Researcher: A tryptophan on a helix stands out at this site, near a strand rich in hydrophobic residues. The target is a Mur ligase C-terminal domain-containing protein from Acinetobacter sp. 38-8, and the binder is a nanobody, numbered sequentially along its chain.

Target: MRKFLKYNKQYTDVVAVFSMLADKDISSVTDLLKTTVKDWFIASLNVPRAAPLHQLHDALQGQQVYEYGNIQQAFEDVLKQSNNNQLILVCGSFHTLEAVWEYLEQCQ

Starting nanobody: QVQLVESGGGLVQAGGSLRLSCAASGFYINFQLLHWYRQAPGKEREWVAAIKWNANLAHYADSVKGRFTISRDNAKNTVYLQMNSLKPEDTAVYYCNVLSLIHWLSLGFYWGQGTQVTVSS

The two are predicted to dock like this:
Amino acid sequence: MRKFLKYNKQYTDVVAVFSMLADKDISSVTDLLKTTVKDWFIASLNVPRAAPLHQLHDALQGQQVYEYGNIQQAFEDVLKQSNNNQLILVCGSFHTLEAVWEYLEQCQ
Amino acid sequence: QVQLVESGGGLVQAGGSLRLSCAASGFYINFQLLHWYRQAPGKEREWVAAIKWNANLAHYADSVKGRFTISRDNAKNTVYLQMNSLKPEDTAVYYCNVLSLIHWLSLGFYWGQGTQVTVSS
Repeated sequence: MRKFLKYNKQYTDVVAVFSMLADKDISSVTDLLKTTVKDWFIASLNVPRAAPLHQLHDALQGQQVYEYGNIQQAFEDVLKQSNNNQLILVCGSFHTLEAVWEYLEQCQ
Repeated sequence: QVQLVESGGGLVQAGGSLRLSCAASGFYINFQLLHWYRQAPGKEREWVAAIKWNANLAHYADSVKGRFTISRDNAKNTVYLQMNSLKPEDTAVYYCNVLSLIHWLSLGFYWGQGTQVTVSS
């Protein structure tokens, strides 16, 4: 993943739509991506074991973070305001990817 | 080096046709979905059409259905937008966007730089 992002010279920065479950090692994931991701767009997943926003935010101290009510709102906002030099990364759990897939299916 | 390069835009009279291309070069990634979006001056970017990379499943916004056709050439890593019966309202910058699975828990959305389409009355 990091090597692939380094090879994308057309894109000057990476923005992430991100969430995880509470019982996962969130810091290990965020530490891997912190030097690559410029802006983080986060929400708590709408599932019982979701990490709350404060847990996600704690793992992202020192990063530029924007908080949303759900992942679909975060992704919609990123699509709306992203520029063509930014790579949008959706990551953190299959629930996060699923929310974005559901959004895309509704709009197509 | 990874690039998305749109081409085929230009000035055309109403009722005319244009074919847009979006070529991906240097990509060895798992494409899932390819899109065209457009943005007219003073308006928000809007979705136009989508096609799945590995299936002949195409979808269109109501405003272009029946006039525009999205297609792909997998051997050339290229997606096309054939635009017929163009109207002044189709005037916009057209952007290619590709969705790729880049890791087991990661999706990437990649934009091209855009190509201008201007439809005169």

Modeller: That tryptophan is the target's W101, contacted by the binder's Q32, L99 and L107. The binder's CDR3 runs along the target strand, making backbone hydrogen bonds to I88 and V90. All structures and binding effects here are model predictions, and experiments might show something different.

Researcher: What does L107->G do in CDR3?

Modeller: It is predicted to impair binding severely. The leucine lies against the target's L97 and W101 while its backbone bonds to V90. With glycine, no reliable binding arrangement emerges. Losing the hydrophobic side chain and loosening the backbone could both contribute.

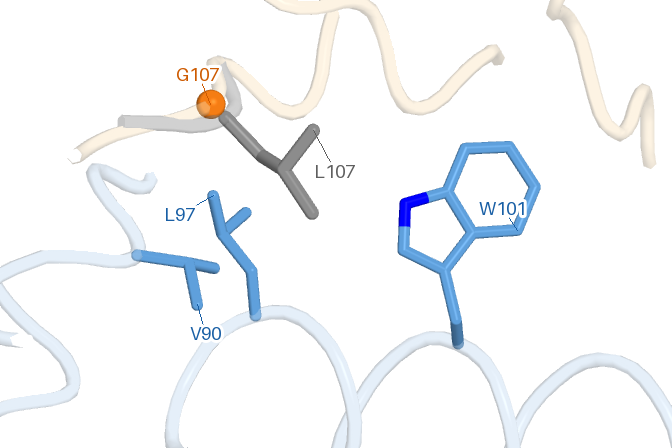
L107->G beside the target's V90, L97 and W101, with the old side chain gray, the new residue orange and target residues blue. Only one of the repeated predictions is pictured each time, with dashes for its possible hydrogen bonds; the description keeps to bonds found in a majority of the models.

Researcher: And the two CDR3 replacements L105->S/L107->G?

Modeller: The calculation strongly disfavors them. The binder's S105 keeps contact with the target's S93 but gives up F94. Glycine retains the backbone bond to V90 without the leucine's packing on L97 and W101, and the binder shifts position. Since L107->G is so costly alone, this says little about the serine.

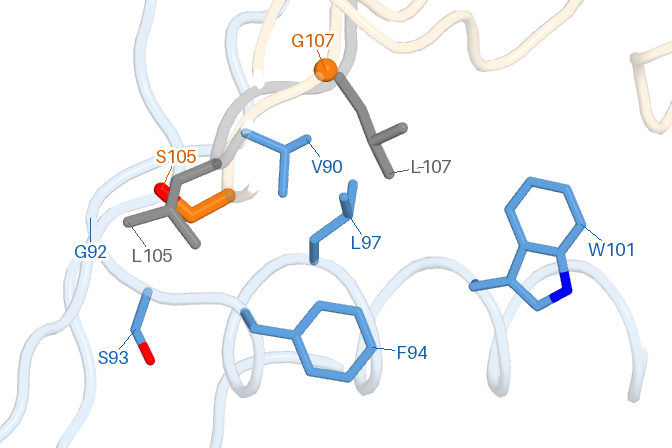
L105->S/L107->G with the target's V90, S93, F94, L97 and W101.

Researcher: What about G108->I, also in CDR3?

Modeller: That is expected to help, and it becomes the running best. Glycine only grazes the target's L87 and I88, whereas isoleucine rests against M1 and L87. A branched hydrophobic side chain probably suits both this greasy patch and an extended backbone. The binder's V2 also gains contacts with the target's F4 and N8.

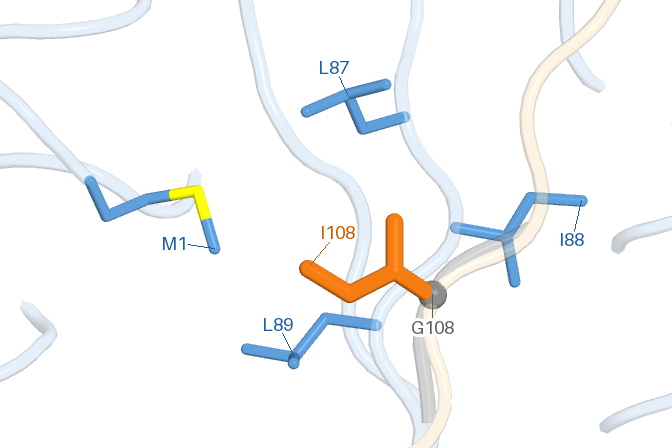
G108->I with the target's M1, L87, I88 and L89.

Researcher: How does the CDR3 pair W104->P/I108->A compare with that?

Modeller: It is predicted to improve binding, so both replacements enter the running best. The binder's W104 has no consistent partner, and proline just brushes the target's L97. Alanine surrenders the packing on M1 and L87, while the binder's I102 regains contact with the target's F4. The contacts don't readily explain the gain. Proline might steady the loop, but the two effects can't be separated.

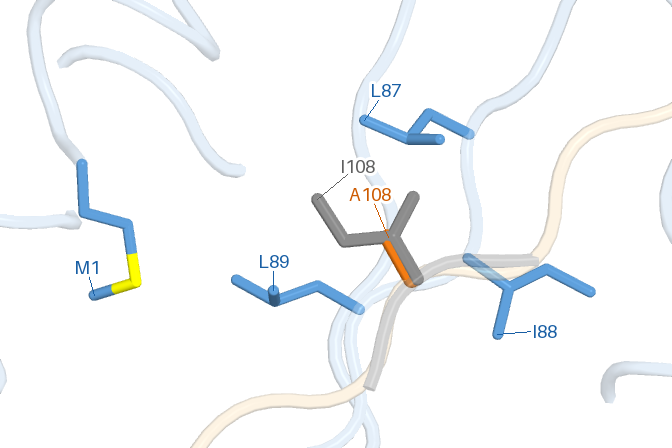
I108->A with the target's M1, L87, I88 and L89.

Researcher: What happens with H59->E/L99->F, in CDR2 and CDR3?

Modeller: This variant is expected to hurt considerably. Glutamate touches the target's Q108 as histidine does, and phenylalanine adds the target's L104 to the existing W101 contact. However, the binder's H35 and Y37 lose their hydrogen bonds to Q108. The larger ring or the new charge may disturb that corner, despite a new salt bridge from the binder's K52 to the target's E105.

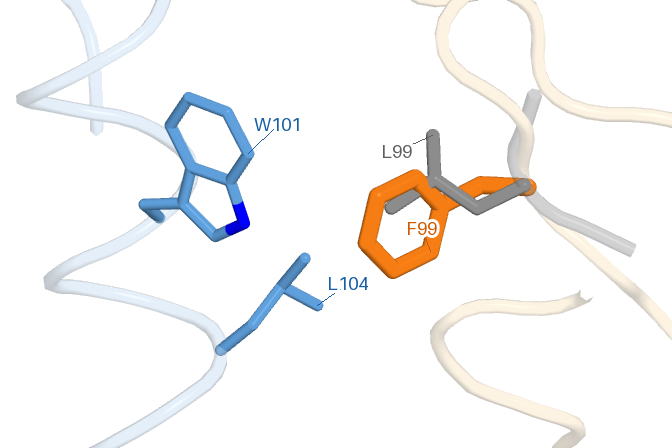
L99->F with the target's W101 and L104.

Researcher: And L105->S/A108->I in CDR3?

Modeller: The calculation favors this pair, which is carried forward as the running best. At binder position 105, leucine's contact with the target's F94 gives way to serine's with S93, a plausible match of small polar residues. Isoleucine restores the packing on M1 and L87, and the binder's V2 and L4 recover backbone hydrogen bonds to the target's N8 and Q10. Isoleucine's earlier result suggests it contributes, but the serine's share is unknown.

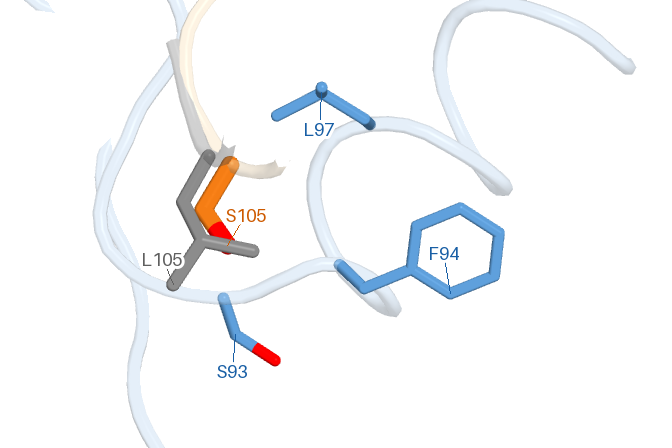
L105->S with the target's S93, F94 and L97.

Researcher: What of A50->V/Y110->E, in CDR2 and CDR3?

Modeller: Together they are predicted to be harmful. Valine loses alanine's faint contact with the target's Q108. Glutamate keeps tyrosine's partners, the target's Y11 and L87, and adds hydrogen bonds to Y7 and Y11. Those may not repay the hydrogen bonds lost by the binder's V2, L4 and R45, and either replacement could be responsible.

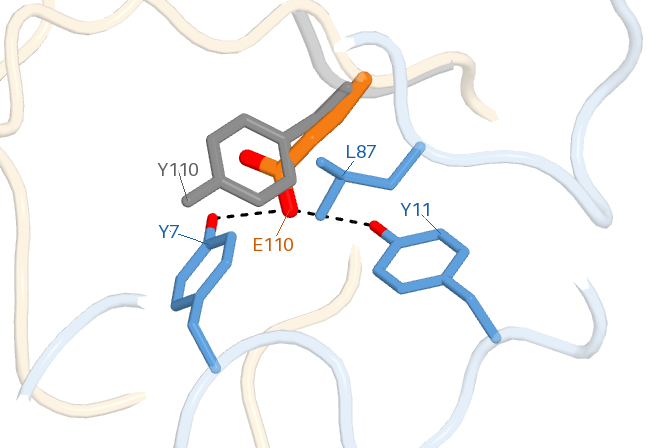
Y110->E with the target's Y7, Y11 and L87.

Researcher: Does I108->L make a difference?

Modeller: It is predicted to impair binding. Leucine meets the same target residues, M1 and L87, so the contacts offer no clear reason. Isoleucine branches closer to the backbone, which may better suit a segment lying along a strand.

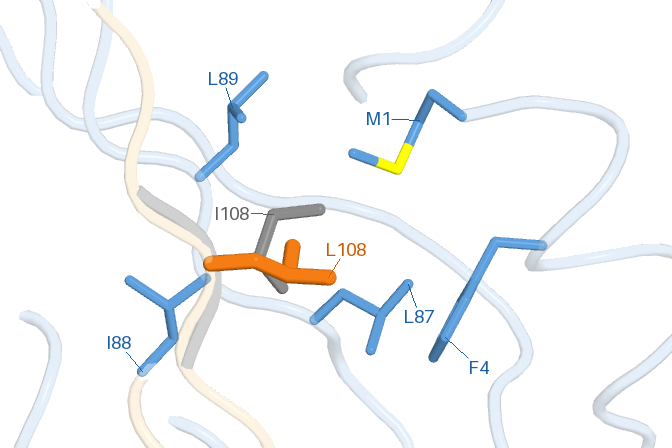
I108->L with the target's M1, F4, L87, I88 and L89.

Researcher: And F109->L, its neighbor in CDR3?

Modeller: A large loss of binding is predicted. Phenylalanine sits among the target's F75, I88, V90, V100 and L104. Leucine keeps F75 and I88, including the backbone bond to I88, but no longer reaches the others. This hydrophobic pocket appears to need the ring's size and shape.

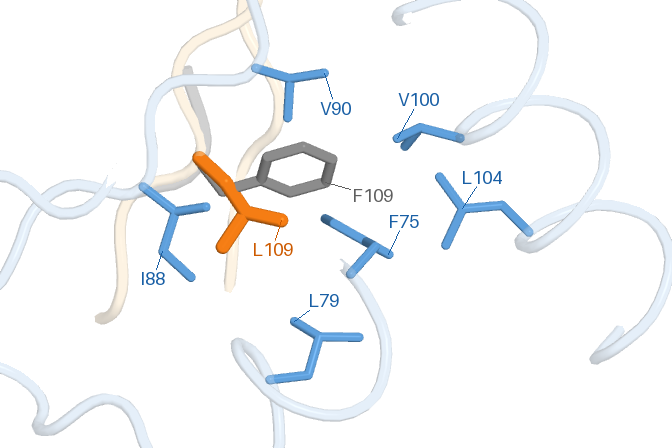
F109->L with the target's F75, I88, V90, V100 and L104.

Researcher: How does Y110->K fare?

Modeller: It is predicted to be harmless, with about the same binding, and the running best keeps tyrosine. Lysine gives up the target's Y11 but stays against L87 and hydrogen-bonds to the backbone of N84. Its long hydrocarbon stem may stand in for part of the ring. Elsewhere, contacts are both gained and lost.

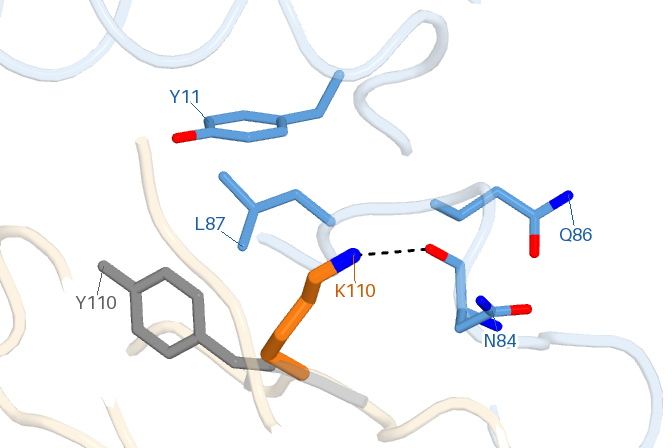
Y110->K with the target's Y11, N84, Q86 and L87.

Researcher: What about L33->I in CDR1?

Modeller: The calculation disfavors it heavily. Leucine lightly touches the target's W101, L104 and Q108, while isoleucine settles against W101 alone. Meanwhile the binder's S105 and I108 lose contact with the target's S93 and L87, respectively. The leucine may therefore help position CDR3.

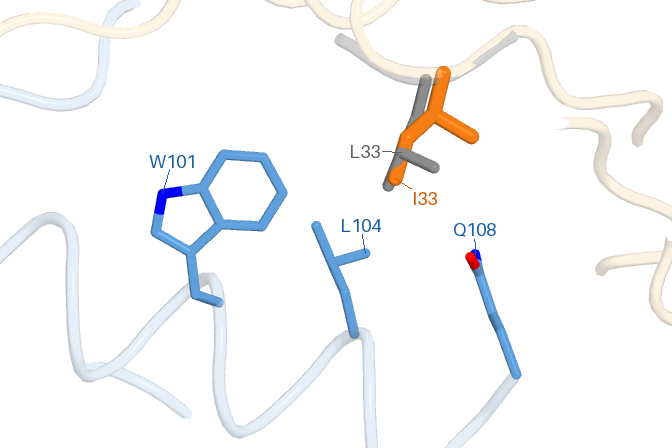
L33->I with the target's W101, L104 and Q108.

Researcher: What does I108->G/F109->L do?

Modeller: It is expected to hurt badly. No dependable complex is predicted, so there are no new contacts to read. The pair removes the side chain that meets the target's M1 and L87 and shrinks the one in the F75 pocket. Each change runs against an earlier result.

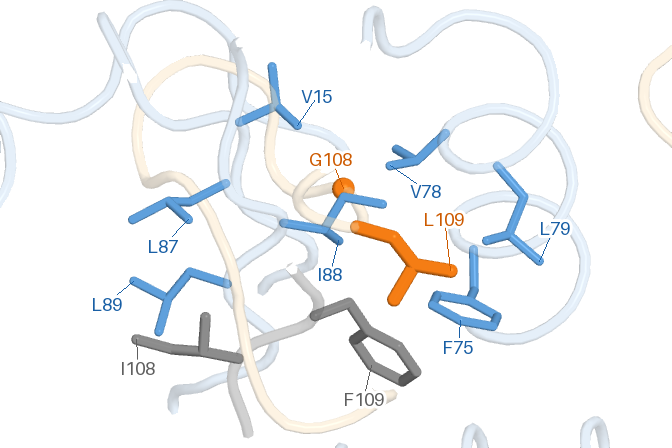
I108->G/F109->L laid onto the running best's pose, with the target's F75, L79, L87, I88 and L89.

Researcher: And S106->M in CDR3?

Modeller: Methionine is predicted to be harmful. Serine only skims the target's L89, V90, C91 and L97, whereas methionine lies against L89 and C91. The added contact doesn't account for the outcome, though a small polar residue may suit the loop's shape better.

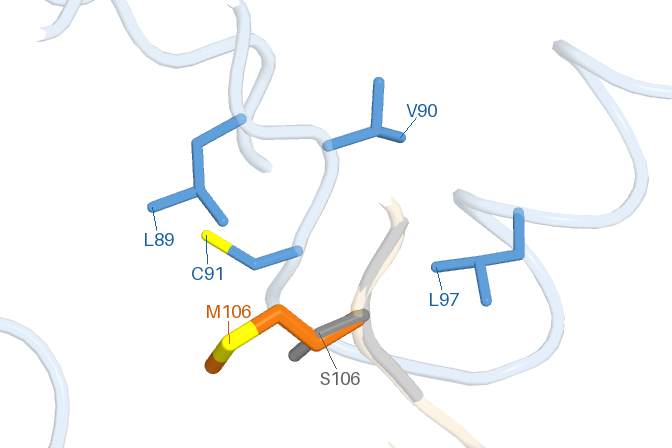
S106->M with the target's L89, V90, C91 and L97.

Researcher: What happens with L107->S?

Modeller: Binding is predicted to be greatly impaired. Serine keeps the backbone bond to the target's V90 and still touches L97, but loses W101. Taken with the glycine variants, this suggests that the position needs a hydrophobic side chain long enough to reach the tryptophan.

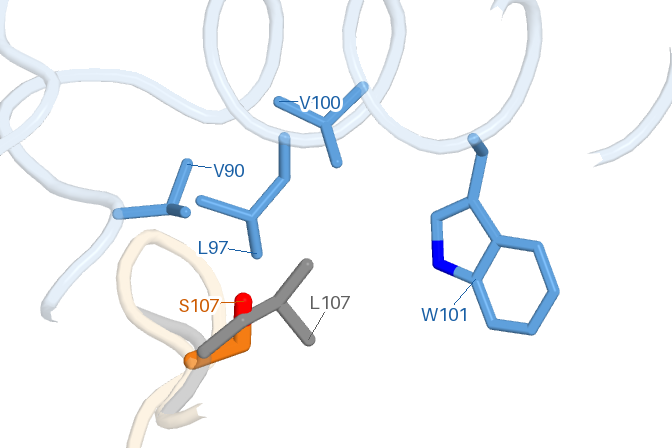
L107->S with the target's V90, L97, V100 and W101.

Researcher: How about S105->D/S106->I?

Modeller: The calculation disfavors the pair. Aspartate keeps serine's contact with the target's S93 and adds a hydrogen bond to the backbone of F94. Isoleucine, despite its bulk, stays as loosely placed against L89, V90, C91 and L97 as serine. The binder's L4 loses its bond to the target's Q10, but the contacts don't single out either replacement.

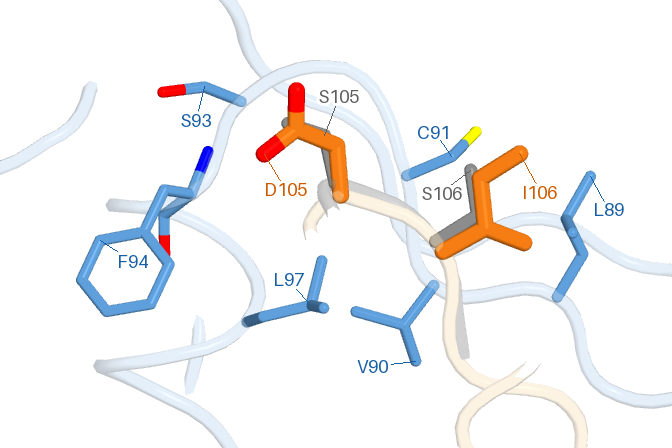
S105->D/S106->I with the target's L89, V90, C91, S93, F94 and L97.

Researcher: And L33->N/S106->V, in CDR1 and CDR3?

Modeller: They are expected to hurt substantially. Of leucine's light contacts, asparagine retains only the target's W101, and the binder's Q32 comes away from that tryptophan. Valine makes the same glancing contacts as serine. Both positions are sensitive to other single replacements, so either could contribute.

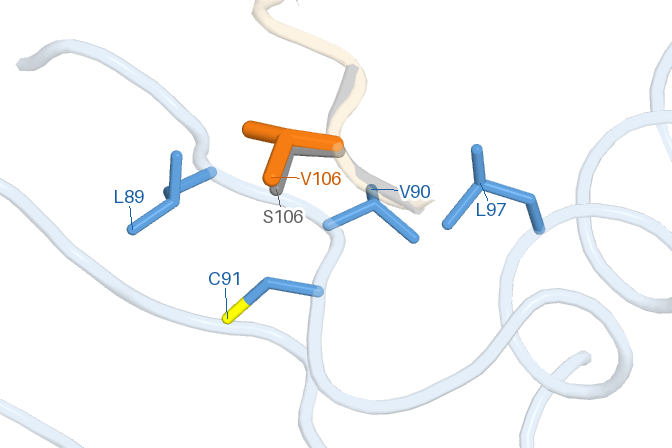
S106->V with the target's L89, V90, C91 and L97.

Researcher: Which design comes out best overall?

Modeller: The one carrying W104->P/L105->S/G108->I. It is predicted to bind far better than the start, and its interface is modelled with confidence.

Final nanobody: QVQLVESGGGLVQAGGSLRLSCAASGFYINFQLLHWYRQAPGKEREWVAAIKWNANLAHYADSVKGRFTISRDNAKNTVYLQMNSLKPEDTAVYYCNVLSLIHPSSLIFYWGQGTQVTVSS

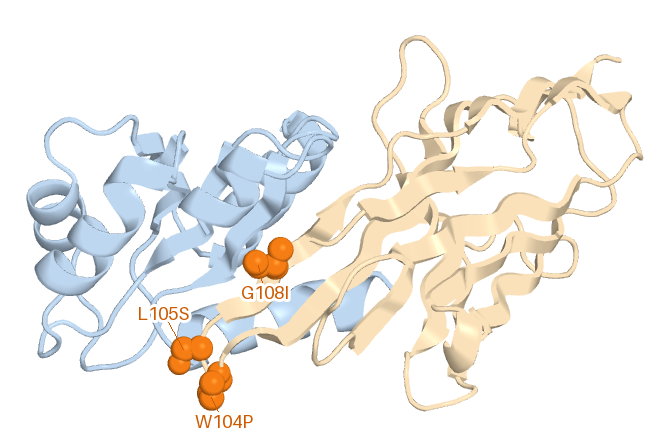
The final complex, with the target pale blue, the binder pale orange and the side chains that differ from the start as orange spheres.

Researcher: So what does this target want from a binder?

Modeller: The predictions favor a CDR3 that pairs its backbone with the target's I88 and V90 and presents well-fitted hydrophobic side chains. That means leucine at binder position 107 against the target's L97 and W101, isoleucine at 108 against M1 and L87, and phenylalanine at 109 in the pocket lined by F75, V100 and L104. Around this core, the binder's H35 and R45 hydrogen-bond to the target's Q108 and N84.

They also favor keeping the binder's L33 and a small serine at 106. Proline at 104 and serine at 105 belong to the best design, though neither is assessed alone, and 110 accepts lysine as well as tyrosine. The changes to avoid are shrinking 107 or 109, enlarging 106, and swapping leucine and isoleucine at 33 or 108. Extra contacts alone do not ensure better predicted binding.